# Mutations in a minibinder designed against SNAI

The target is the ricin B-type lectin domain of SNAI, a ribosome-inactivating protein from Sambucus nigra.

Target sequence: VEPLVTFIVGYKQMCLRENGENNFVWLEDCVLNRVQQEWALYGDGTIRVNSNRSLCVTSEDHEPSDLIVILKCEGSGNQRWVFNTNGTISNPNAKLLMDVAQRDVSLRKIILYRPTGNPNQQWITT

Starting minibinder sequence: SNKAFEFIKEMIDDQIDKAKKLLAEDDDDDEMEQIEEFKNLVNMGKLIKMIIENHSDKMTEEELKELEEMMEEFQSLLDKAKKKLKKLLQ

Predicted structure:
Amino acid sequence: VEPLVTFIVGYKQMCLRENGENNFVWLEDCVLNRVQQEWALYGDGTIRVNSNRSLCVTSEDHEPSDLIVILKCEGSGNQRWVFNTNGTISNPNAKLLMDVAQRDVSLRKIILYRPTGNPNQQWITT
Amino acid sequence: SNKAFEFIKEMIDDQIDKAKKLLAEDDDDDEMEQIEEFKNLVNMGKLIKMIIENHSDKMTEEELKELEEMMEEFQSLLDKAKKKLKKLLQ
Repeated sequence: VEPLVTFIVGYKQMCLRENGENNFVWLEDCVLNRVQQEWALYGDGTIRVNSNRSLCVTSEDHEPSDLIVILKCEGSGNQRWVFNTNGTISNPNAKLLMDVAQRDVSLRKIILYRPTGNPNQQWITT
Repeated sequence: SNKAFEFIKEMIDDQIDKAKKLLAEDDDDDEMEQIEEFKNLVNMGKLIKMIIENHSDKMTEEELKELEEMMEEFQSLLDKAKKKLKKLLQ
């Protein structure tokens, strides 16, 4: 089964982007055909960089405020994500949600955080 | 309530607001910024249409009709912005 290729749109209607292996992700203005904003959603629960599907969205420490980074896919719970029907993206091992830090896109920090019900934890795929 | 519908509605509302602000600008000192904003609005419109199409099975006919009406309003504003920018390039 082929992965779903998608943009991931979040807070302030901005798109999640990767910045290369070992770098953090953040939100920026959506630009159609910008490869850094394209994600491949695999059946194993990984969110992978579409242009290099060996790279995975990762939370290494599963602690609140842990920054989300791109690392090589290794099949661990650090790289498992669930797109929930309520619009959140969770890491089940951490029991925390993908979150735009402090509701401030200018900080360029995407983290894990406790469920708050706030718009900075809302996401939609294309 | 339907989270996809609410998310998409907010996206369209935001784009409508941005399009209205672009149309309200009367000073052509920032022509390059106005052109870039217009391009962003066009791109976001395309993105929103993709999202609506791919999430349509999660929405009622009433919700889809409301989004379509909002997209028509947005498109009308884009058309006006395009005409305004063409005059600025003369």

All structures and effects on binding described here come from computational prediction rather than measurement.

## The two helices along the target surface

The first variant, Ala4Gly/Met44Ile, is expected to be a weaker binder than the starting design. Binder position 4, in helix 1, still only grazes target Ile124, and position 44, in helix 2, still rests against target Cys30. The contacts do not explain the decline, although glycine and β-branched isoleucine both favor helices less than the residues they replace.

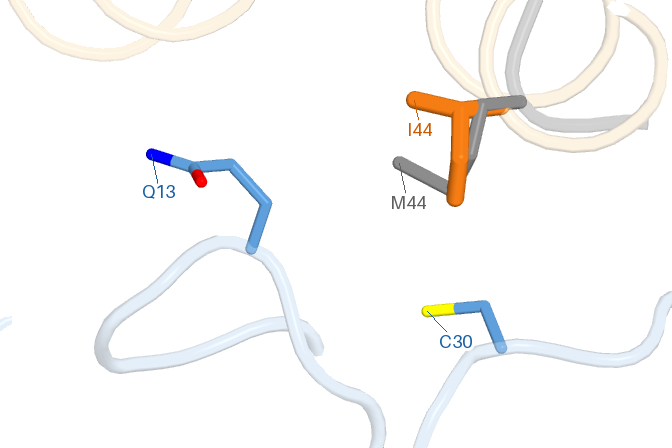
Met44Ile beside target Gln13 and Cys30, with the old side chain in gray, the new one in orange and target residues in blue. Each close-up shows one of several predicted models, with close polar atoms joined by dashes; the discussion ignores those that don't recur across predictions.

Lys3Asn/Ile51Leu also comes out behind the starting design in the prediction. In helix 1, Asn3 trades lysine's packing against target Asn86 for a hydrogen bond to its backbone. In helix 2, Leu51 keeps isoleucine's partners, target Ile124 and Thr126, while binder Met50 displaces Asn54 in packing against Thr126. The new hydrogen bond apparently does not offset the other changes.

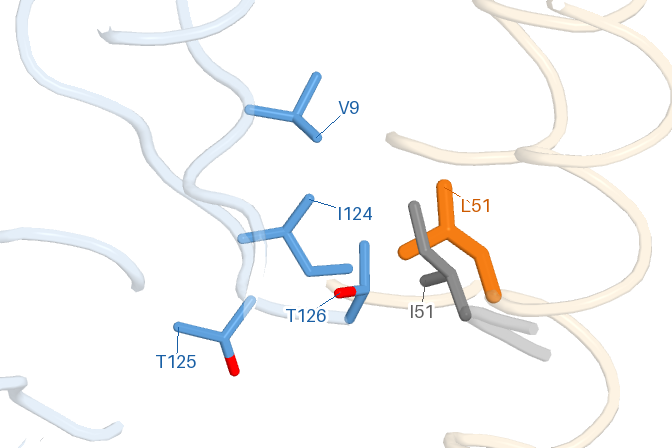
Ile51Leu among target Val9, Ile124, Thr125 and Thr126.

Met44Trp/His55Met is predicted to diminish binding greatly, and the complex cannot be modelled reliably. Tryptophan may be too bulky for the space beside target Cys30. Methionine, meanwhile, could not reproduce the side-chain hydrogen bonding of His55, a helix 2 residue that lies against target Ile124 and bonds to the backbone of Thr125.

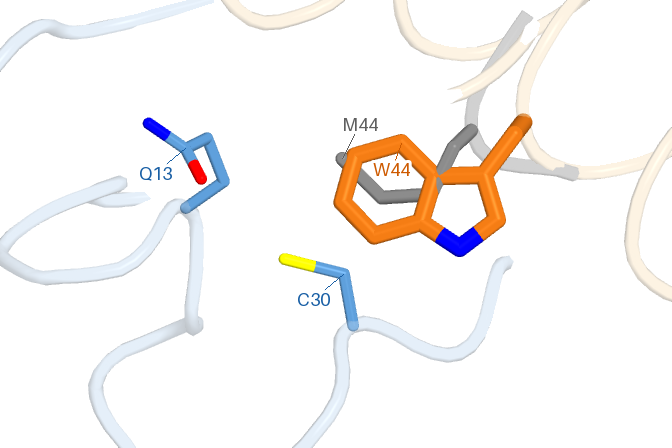
Met44Trp near target Gln13 and Cys30.

Phe7Asp/Asn43Tyr is far inferior by the score and likewise has no dependable placement. The binder's Phe7, in helix 1, ordinarily spans target Val9, Gly10, Gln122, Trp123 and Ile124, where burying a small charged group would probably be costly. Asn43, in helix 2, only brushes target Leu32, but tyrosine's bulk could also contribute.

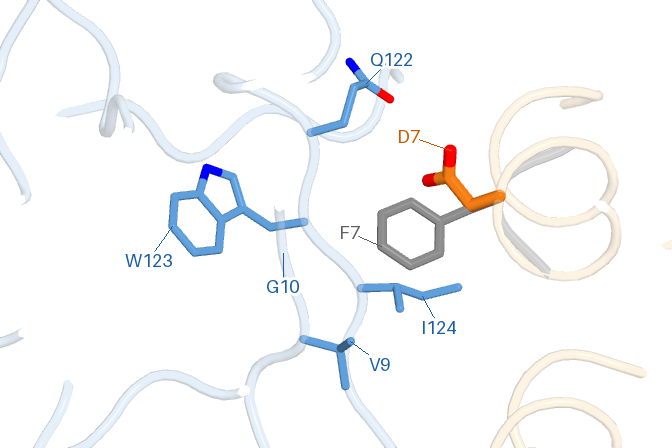
Phe7Asp, laid onto the earlier design's pose, with target Val9, Gly10, Gln122, Trp123 and Ile124.

## Nonpolar contacts around target Cys30, Leu32 and Ile124

Leu47Met/Ile51Leu is expected to bind more weakly than the starting design. Leu47, in helix 2, touches the target's Phe7, Cys30, Leu32 and Thr126; methionine keeps all but Thr126. Leu51 preserves its position's contacts and binder Met50 reaches Thr126, but Met44 leaves target Cys30. Even conservative exchanges seem able to unsettle this helix's fit.

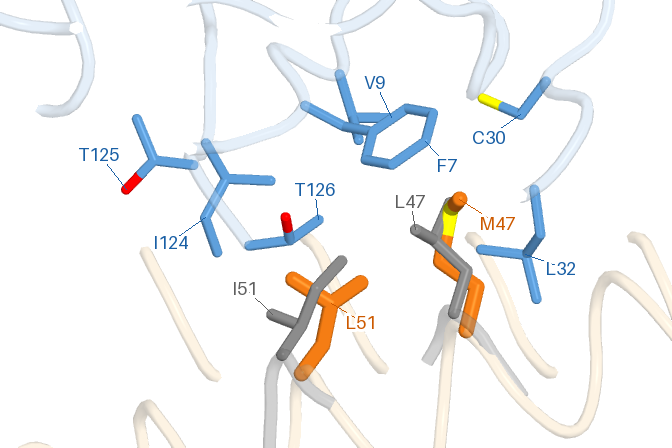
Leu47Met and Ile51Leu with target Phe7, Cys30, Leu32, Ile124 and Thr126.

Glu10Asp/Leu47Phe falls behind in the prediction. Binder position 10, in helix 1, remains marginal to target Gln13. Phe47 retains leucine's partners and adds target Val31, but binder Asn54 stops packing against Thr126. The larger ring may gain locally at the expense of the fit further along helix 2.

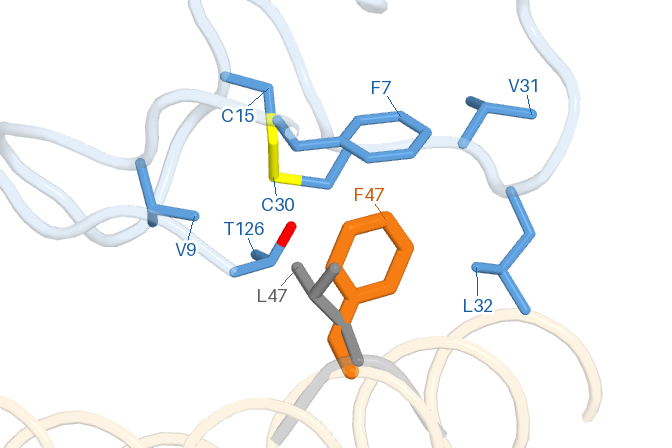
Phe introduced by Leu47Phe, with target Phe7, Cys30, Val31, Leu32 and Thr126.

Phe7Ile/Lys46Ile leaves predicted binding about the same, and the starting design remains the current lead. Ile7 keeps only target Ile124 from the ring's broad footprint, while binder Lys3 gains a backbone-to-backbone hydrogen bond with target Thr85. In helix 2, Ile46 takes over lysine's contact with target Leu32. That nonpolar pairing might compensate for the lost ring, though the effects cannot be separated.

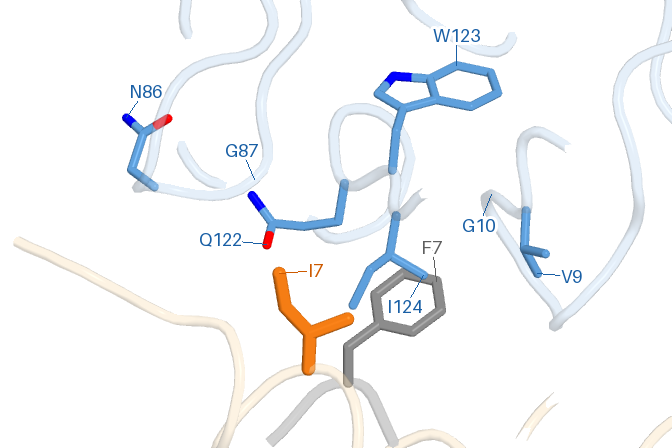
Phe7Ile facing target Val9, Gly10, Gln122, Trp123 and Ile124.

Ala4Ile/Phe7Asp/His55Tyr is expected to be a much weaker binder, and its pose is uncertain. The mutations enlarge a residue at the edge of target Ile124, replace the histidine bonded to Thr125, and again put charge in place of the binder's Phe7. The repeated outcome casts suspicion on Asp7 without isolating it.

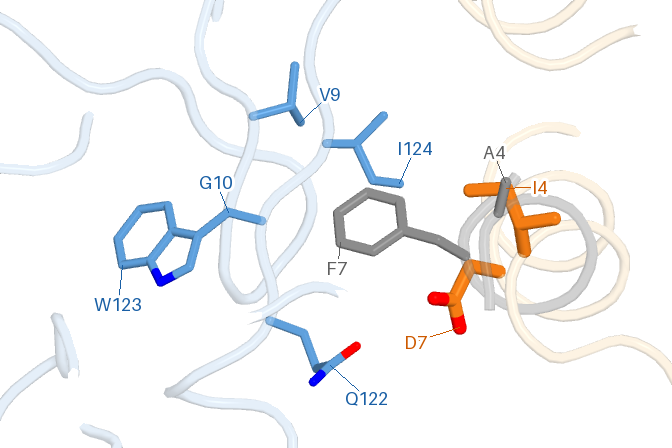
Phe7Asp and Ala4Ile near target Val9, Gly10, Trp123 and Ile124.

Met44Trp/His55Asp comes out far behind, again without a credible modelled complex. Aspartate suits packing against target Ile124 poorly and normally cannot donate a side-chain hydrogen bond to the Thr125 backbone. Because both Trp44 variants also remove His55, crowding near target Cys30 cannot be distinguished from loss of the histidine.

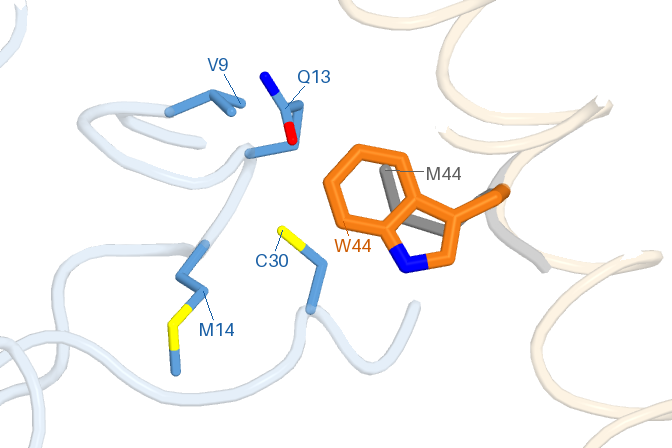
Met44Trp, laid onto the earlier design's pose, near target Val9, Gln13, Met14 and Cys30.

## The target's C-terminal segment and the Cys30 loop

Lys3Pro/Ile51Ala/Asn54Arg is predicted to boost binding and becomes the current lead. Pro3 keeps the contact with target Asn86, near the start of helix 1, where proline is readily tolerated. Ala51 gives up isoleucine's packing and only skims target Thr125 and Thr126. Arg54 preserves asparagine's hydrogen bond to the Thr126 backbone and extends its packing to Leu4 and Thr125.

Binder Met50 also settles against Thr126, and His55 forms an additional hydrogen bond with Thr125. A smaller residue at 51 may let its neighbors approach more closely, but the gain belongs to the combination.

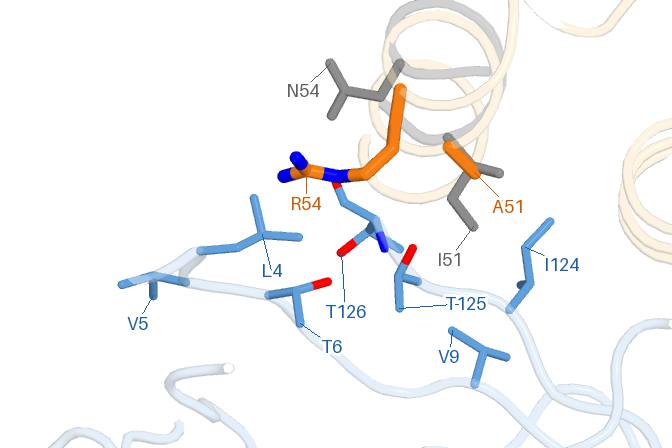
Asn54Arg and Ile51Ala with target Leu4, Ile124, Thr125 and Thr126.

Ile8Val/Glu10Gln is roughly level with the current lead by the score and is not retained. The shorter Val8, in helix 1, loosens the contact with target Ile124, and Gln10 stays peripheral to target Gln13. Binder Met50 picks up the target's Phe7. Modest changes at these edges appear tolerable.

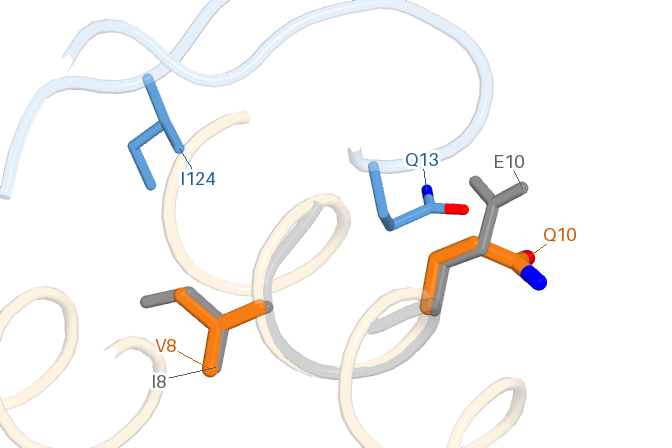
Glu10Gln and Ile8Val beside target Gln13 and Ile124.

Ile8Thr/Arg54Leu is expected to be a far weaker binder. Thr8 scarcely reaches target Ile124, and Leu54 packs only against Thr126, losing Leu4, Thr125 and the backbone hydrogen bond. Since Val8 withdraws similarly with little net effect, arginine's loss is the likelier cause, although threonine's polarity may add to it.

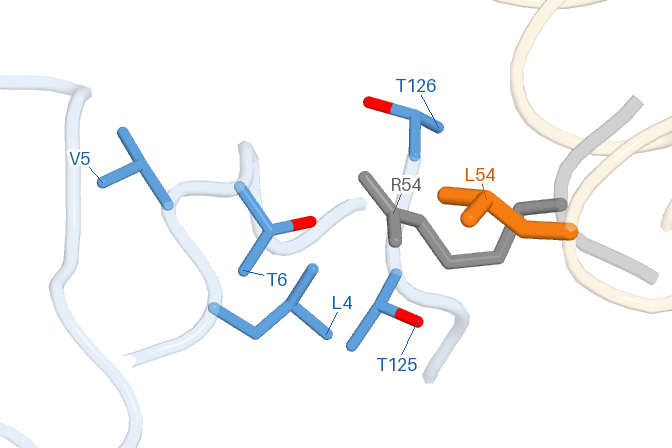
Arg54Leu near target Leu4, Thr125 and Thr126.

Asn40Gln/Asn43Thr comes out ahead in the prediction and is carried forward as the current lead. Both positions lie in helix 2. Asn40 has no consistent target partner, whereas the longer Gln40 hydrogen-bonds to the backbone of target Cys30. Thr43 keeps the contact Asn43 has by now made with Leu32 and adds Cys30, and binder Asp14 regains packing against target Gln13. Extra reach and a methyl group plausibly secure the Cys30 loop together.

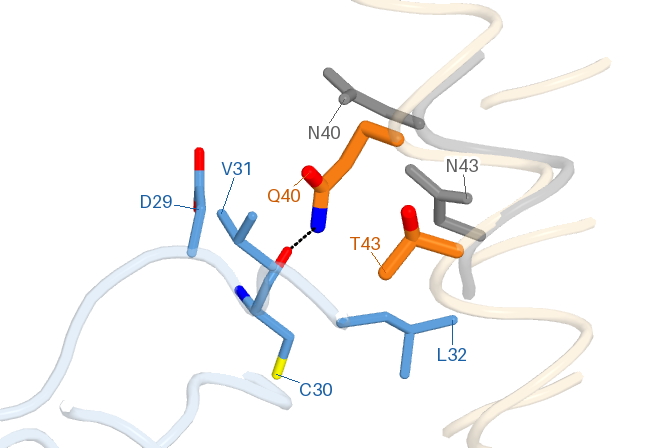
Asn43Thr and Asn40Gln along target Asp29, Cys30, Val31 and Leu32.

## Contacts around target Gln13, Leu32 and Thr126

Pro3Met/Phe7Val/Met11Arg is predicted to diminish binding sharply. Met3 adds target Thr85 to the Asn86 contact. Arg11, in helix 1, keeps methionine's packing against target Gln13 and adds hydrogen bonds with Gly10 and Gln13, while binder Asp14 also bonds to Gln13. Val7, however, retains only target Ile124. The polar gains may not repay the lost ring, but Ile7 has the same reduced footprint in a neutral variant, so the accompanying mutations probably matter.

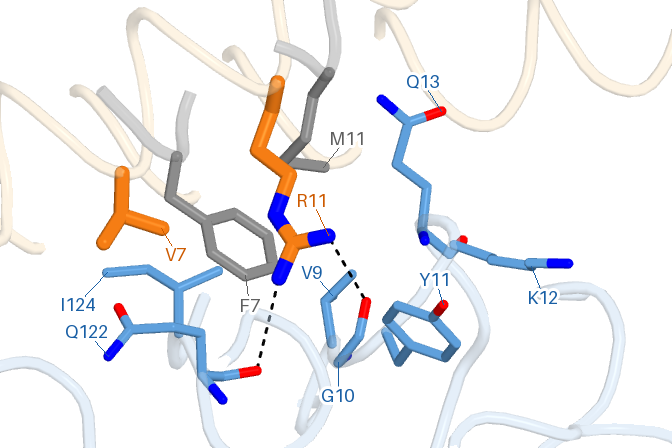
Met11Arg and Phe7Val with target Val9, Gly10, Gln13, Gln122 and Ile124.

Gln40Ser/Met44Leu/Arg54Ile is markedly inferior by the score. Leu44 still meets target Cys30, but the short Ser40 loses the hydrogen bond to that residue. Ile54 keeps only its packing against target Thr126, giving up Leu4 and the backbone bond. Helix 2 thus loses polar attachments at both ends of its contact surface, a plausible reason for the large drop.

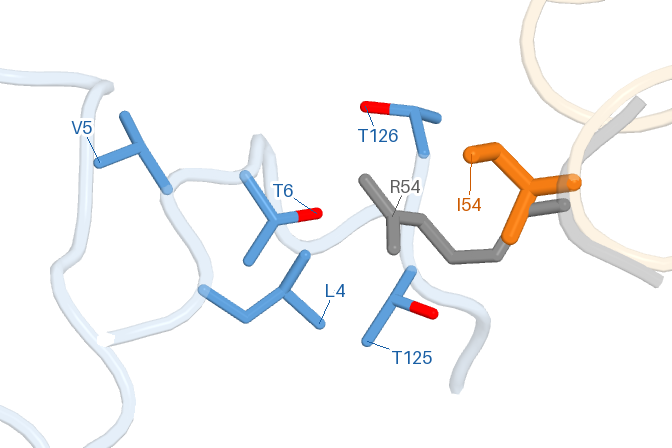
Arg54Ile near target Leu4, Thr125 and Thr126.

Glu10Lys/Lys46Ala/Leu47Arg is expected to bind far more weakly, with no trustworthy arrangement on the target. Arg47 would bring charge among the target's nonpolar Phe7, Cys30 and Leu32, which seems the most disruptive change. Ala46 also shortens a side chain touching Leu32, and Lys10 reverses a charge near target Gln13.

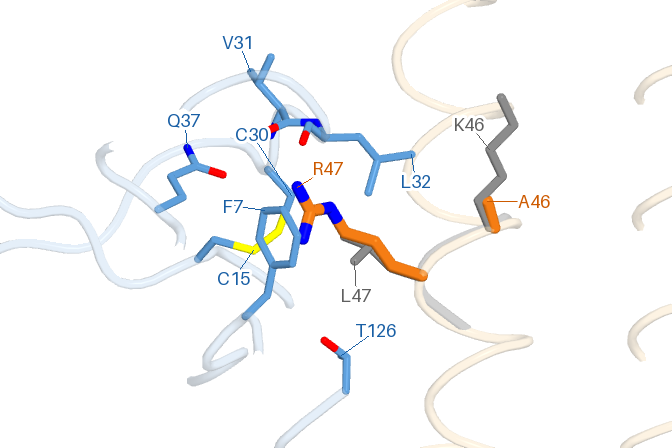
Leu47Arg and Lys46Ala, laid onto the earlier design's pose, with target Phe7, Cys30, Val31 and Leu32.

Pro3Asn/Phe7Tyr/Gln40Tyr trails the current lead in the prediction. Asn3 adds a hydrogen bond to the target Asn86 backbone. Tyr7 bonds to the backbone of target Gly10 and keeps Gln122, Trp123 and Ile124, but no longer packs against Val9 or Gly10. Tyr40 abandons target Cys30 to bond with the Gln13 backbone and rest on Asp29. These new bonds seem a poor exchange for the contacts they displace.

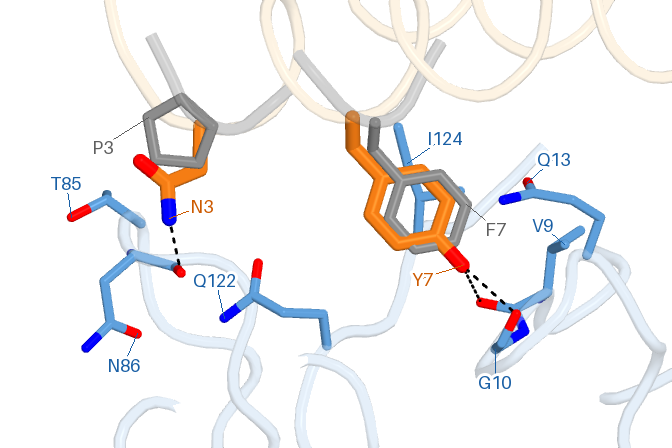
Phe7Tyr and Pro3Asn with target Val9, Gly10, Asn86, Gln122 and Ile124.

Met11Val/Asp14Gln/Arg54Leu is expected to be a weaker binder. Both helix 1 replacements maintain contact with target Gln13. Leu54 lies against target Thr125 and Thr126 but lacks arginine's reach to Leu4 and its backbone hydrogen bond, again suggesting that a short nonpolar side chain is insufficient here.

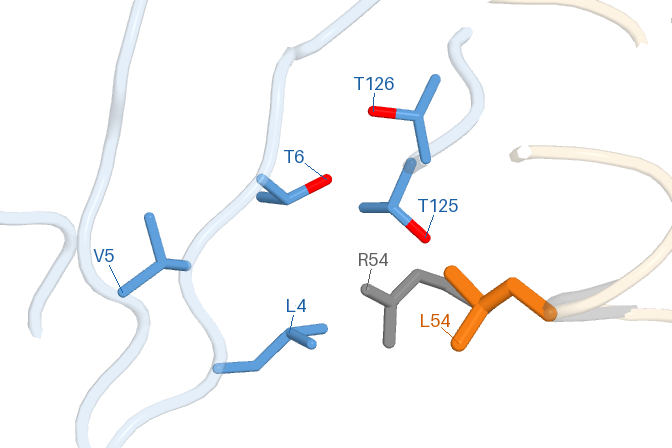
Arg54Leu beside target Leu4, Thr6, Thr125 and Thr126.

Asp14Val/Lys46Val is superior by the score and becomes the current lead. The partners are unchanged, with Val14 against target Gln13 and Val46 against target Leu32, so the contacts alone do not explain the gain. Replacing charged groups with compact nonpolar ones may make these surfaces cheaper to bury, an idea compatible with the earlier Ile46 variant.

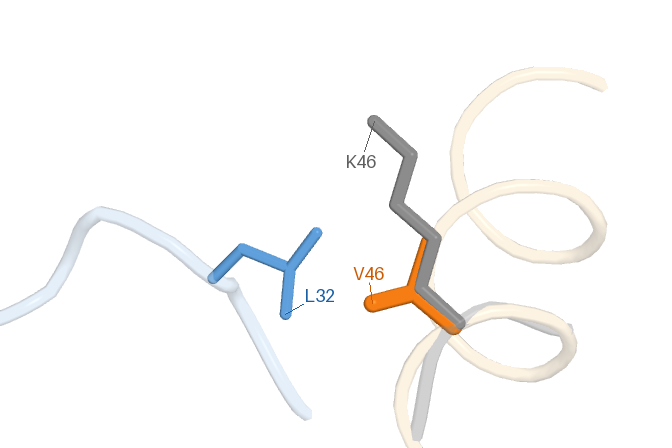
Lys46Val next to target Leu32.

## The interface as a whole

The best design overall carries Lys3Pro/Asp14Val/Asn40Gln/Asn43Thr/Lys46Val/Ile51Ala/Asn54Arg. It is predicted to bind far better than the starting design, through a confidently modelled interface.

Final minibinder sequence: SNPAFEFIKEMIDVQIDKAKKLLAEDDDDDEMEQIEEFKQLVTMGVLIKMAIERHSDKMTEEELKELEEMMEEFQSLLDKAKKKLKKLLQ

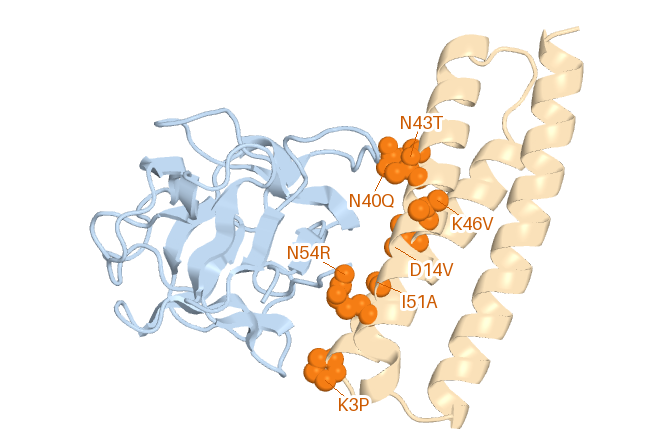
The final complex, with the target in pale blue, the binder in pale orange and side chains that differ from the start as orange spheres.

Every variant combines mutations, so preferences at single positions remain inferences. On helix 1, the predictions favor Phe7 across target Val9, Gly10 and Gln122 to Ile124, although isoleucine is tolerated alongside Ile46. Support comes from binder Pro3 at target Asn86, Ile8 at Ile124, and the nonpolar Met11 and Val14 at Gln13.

On helix 2, they favor Leu47 among the target's Phe7, Cys30, Leu32 and Thr126, flanked by binder Thr43, Met44 and Val46, with Gln40 long enough to reach the Cys30 backbone. The target's C-terminal segment appears best served by Met50, a small residue at 51, and the hydrogen-bonding Arg54 and His55.

The predictions argue against charge at binder positions 7 and 47, tryptophan at 44 together with loss of His55, and aliphatic replacements for Arg54. They also give little support to added hydrogen bonds that come at the cost of established packing.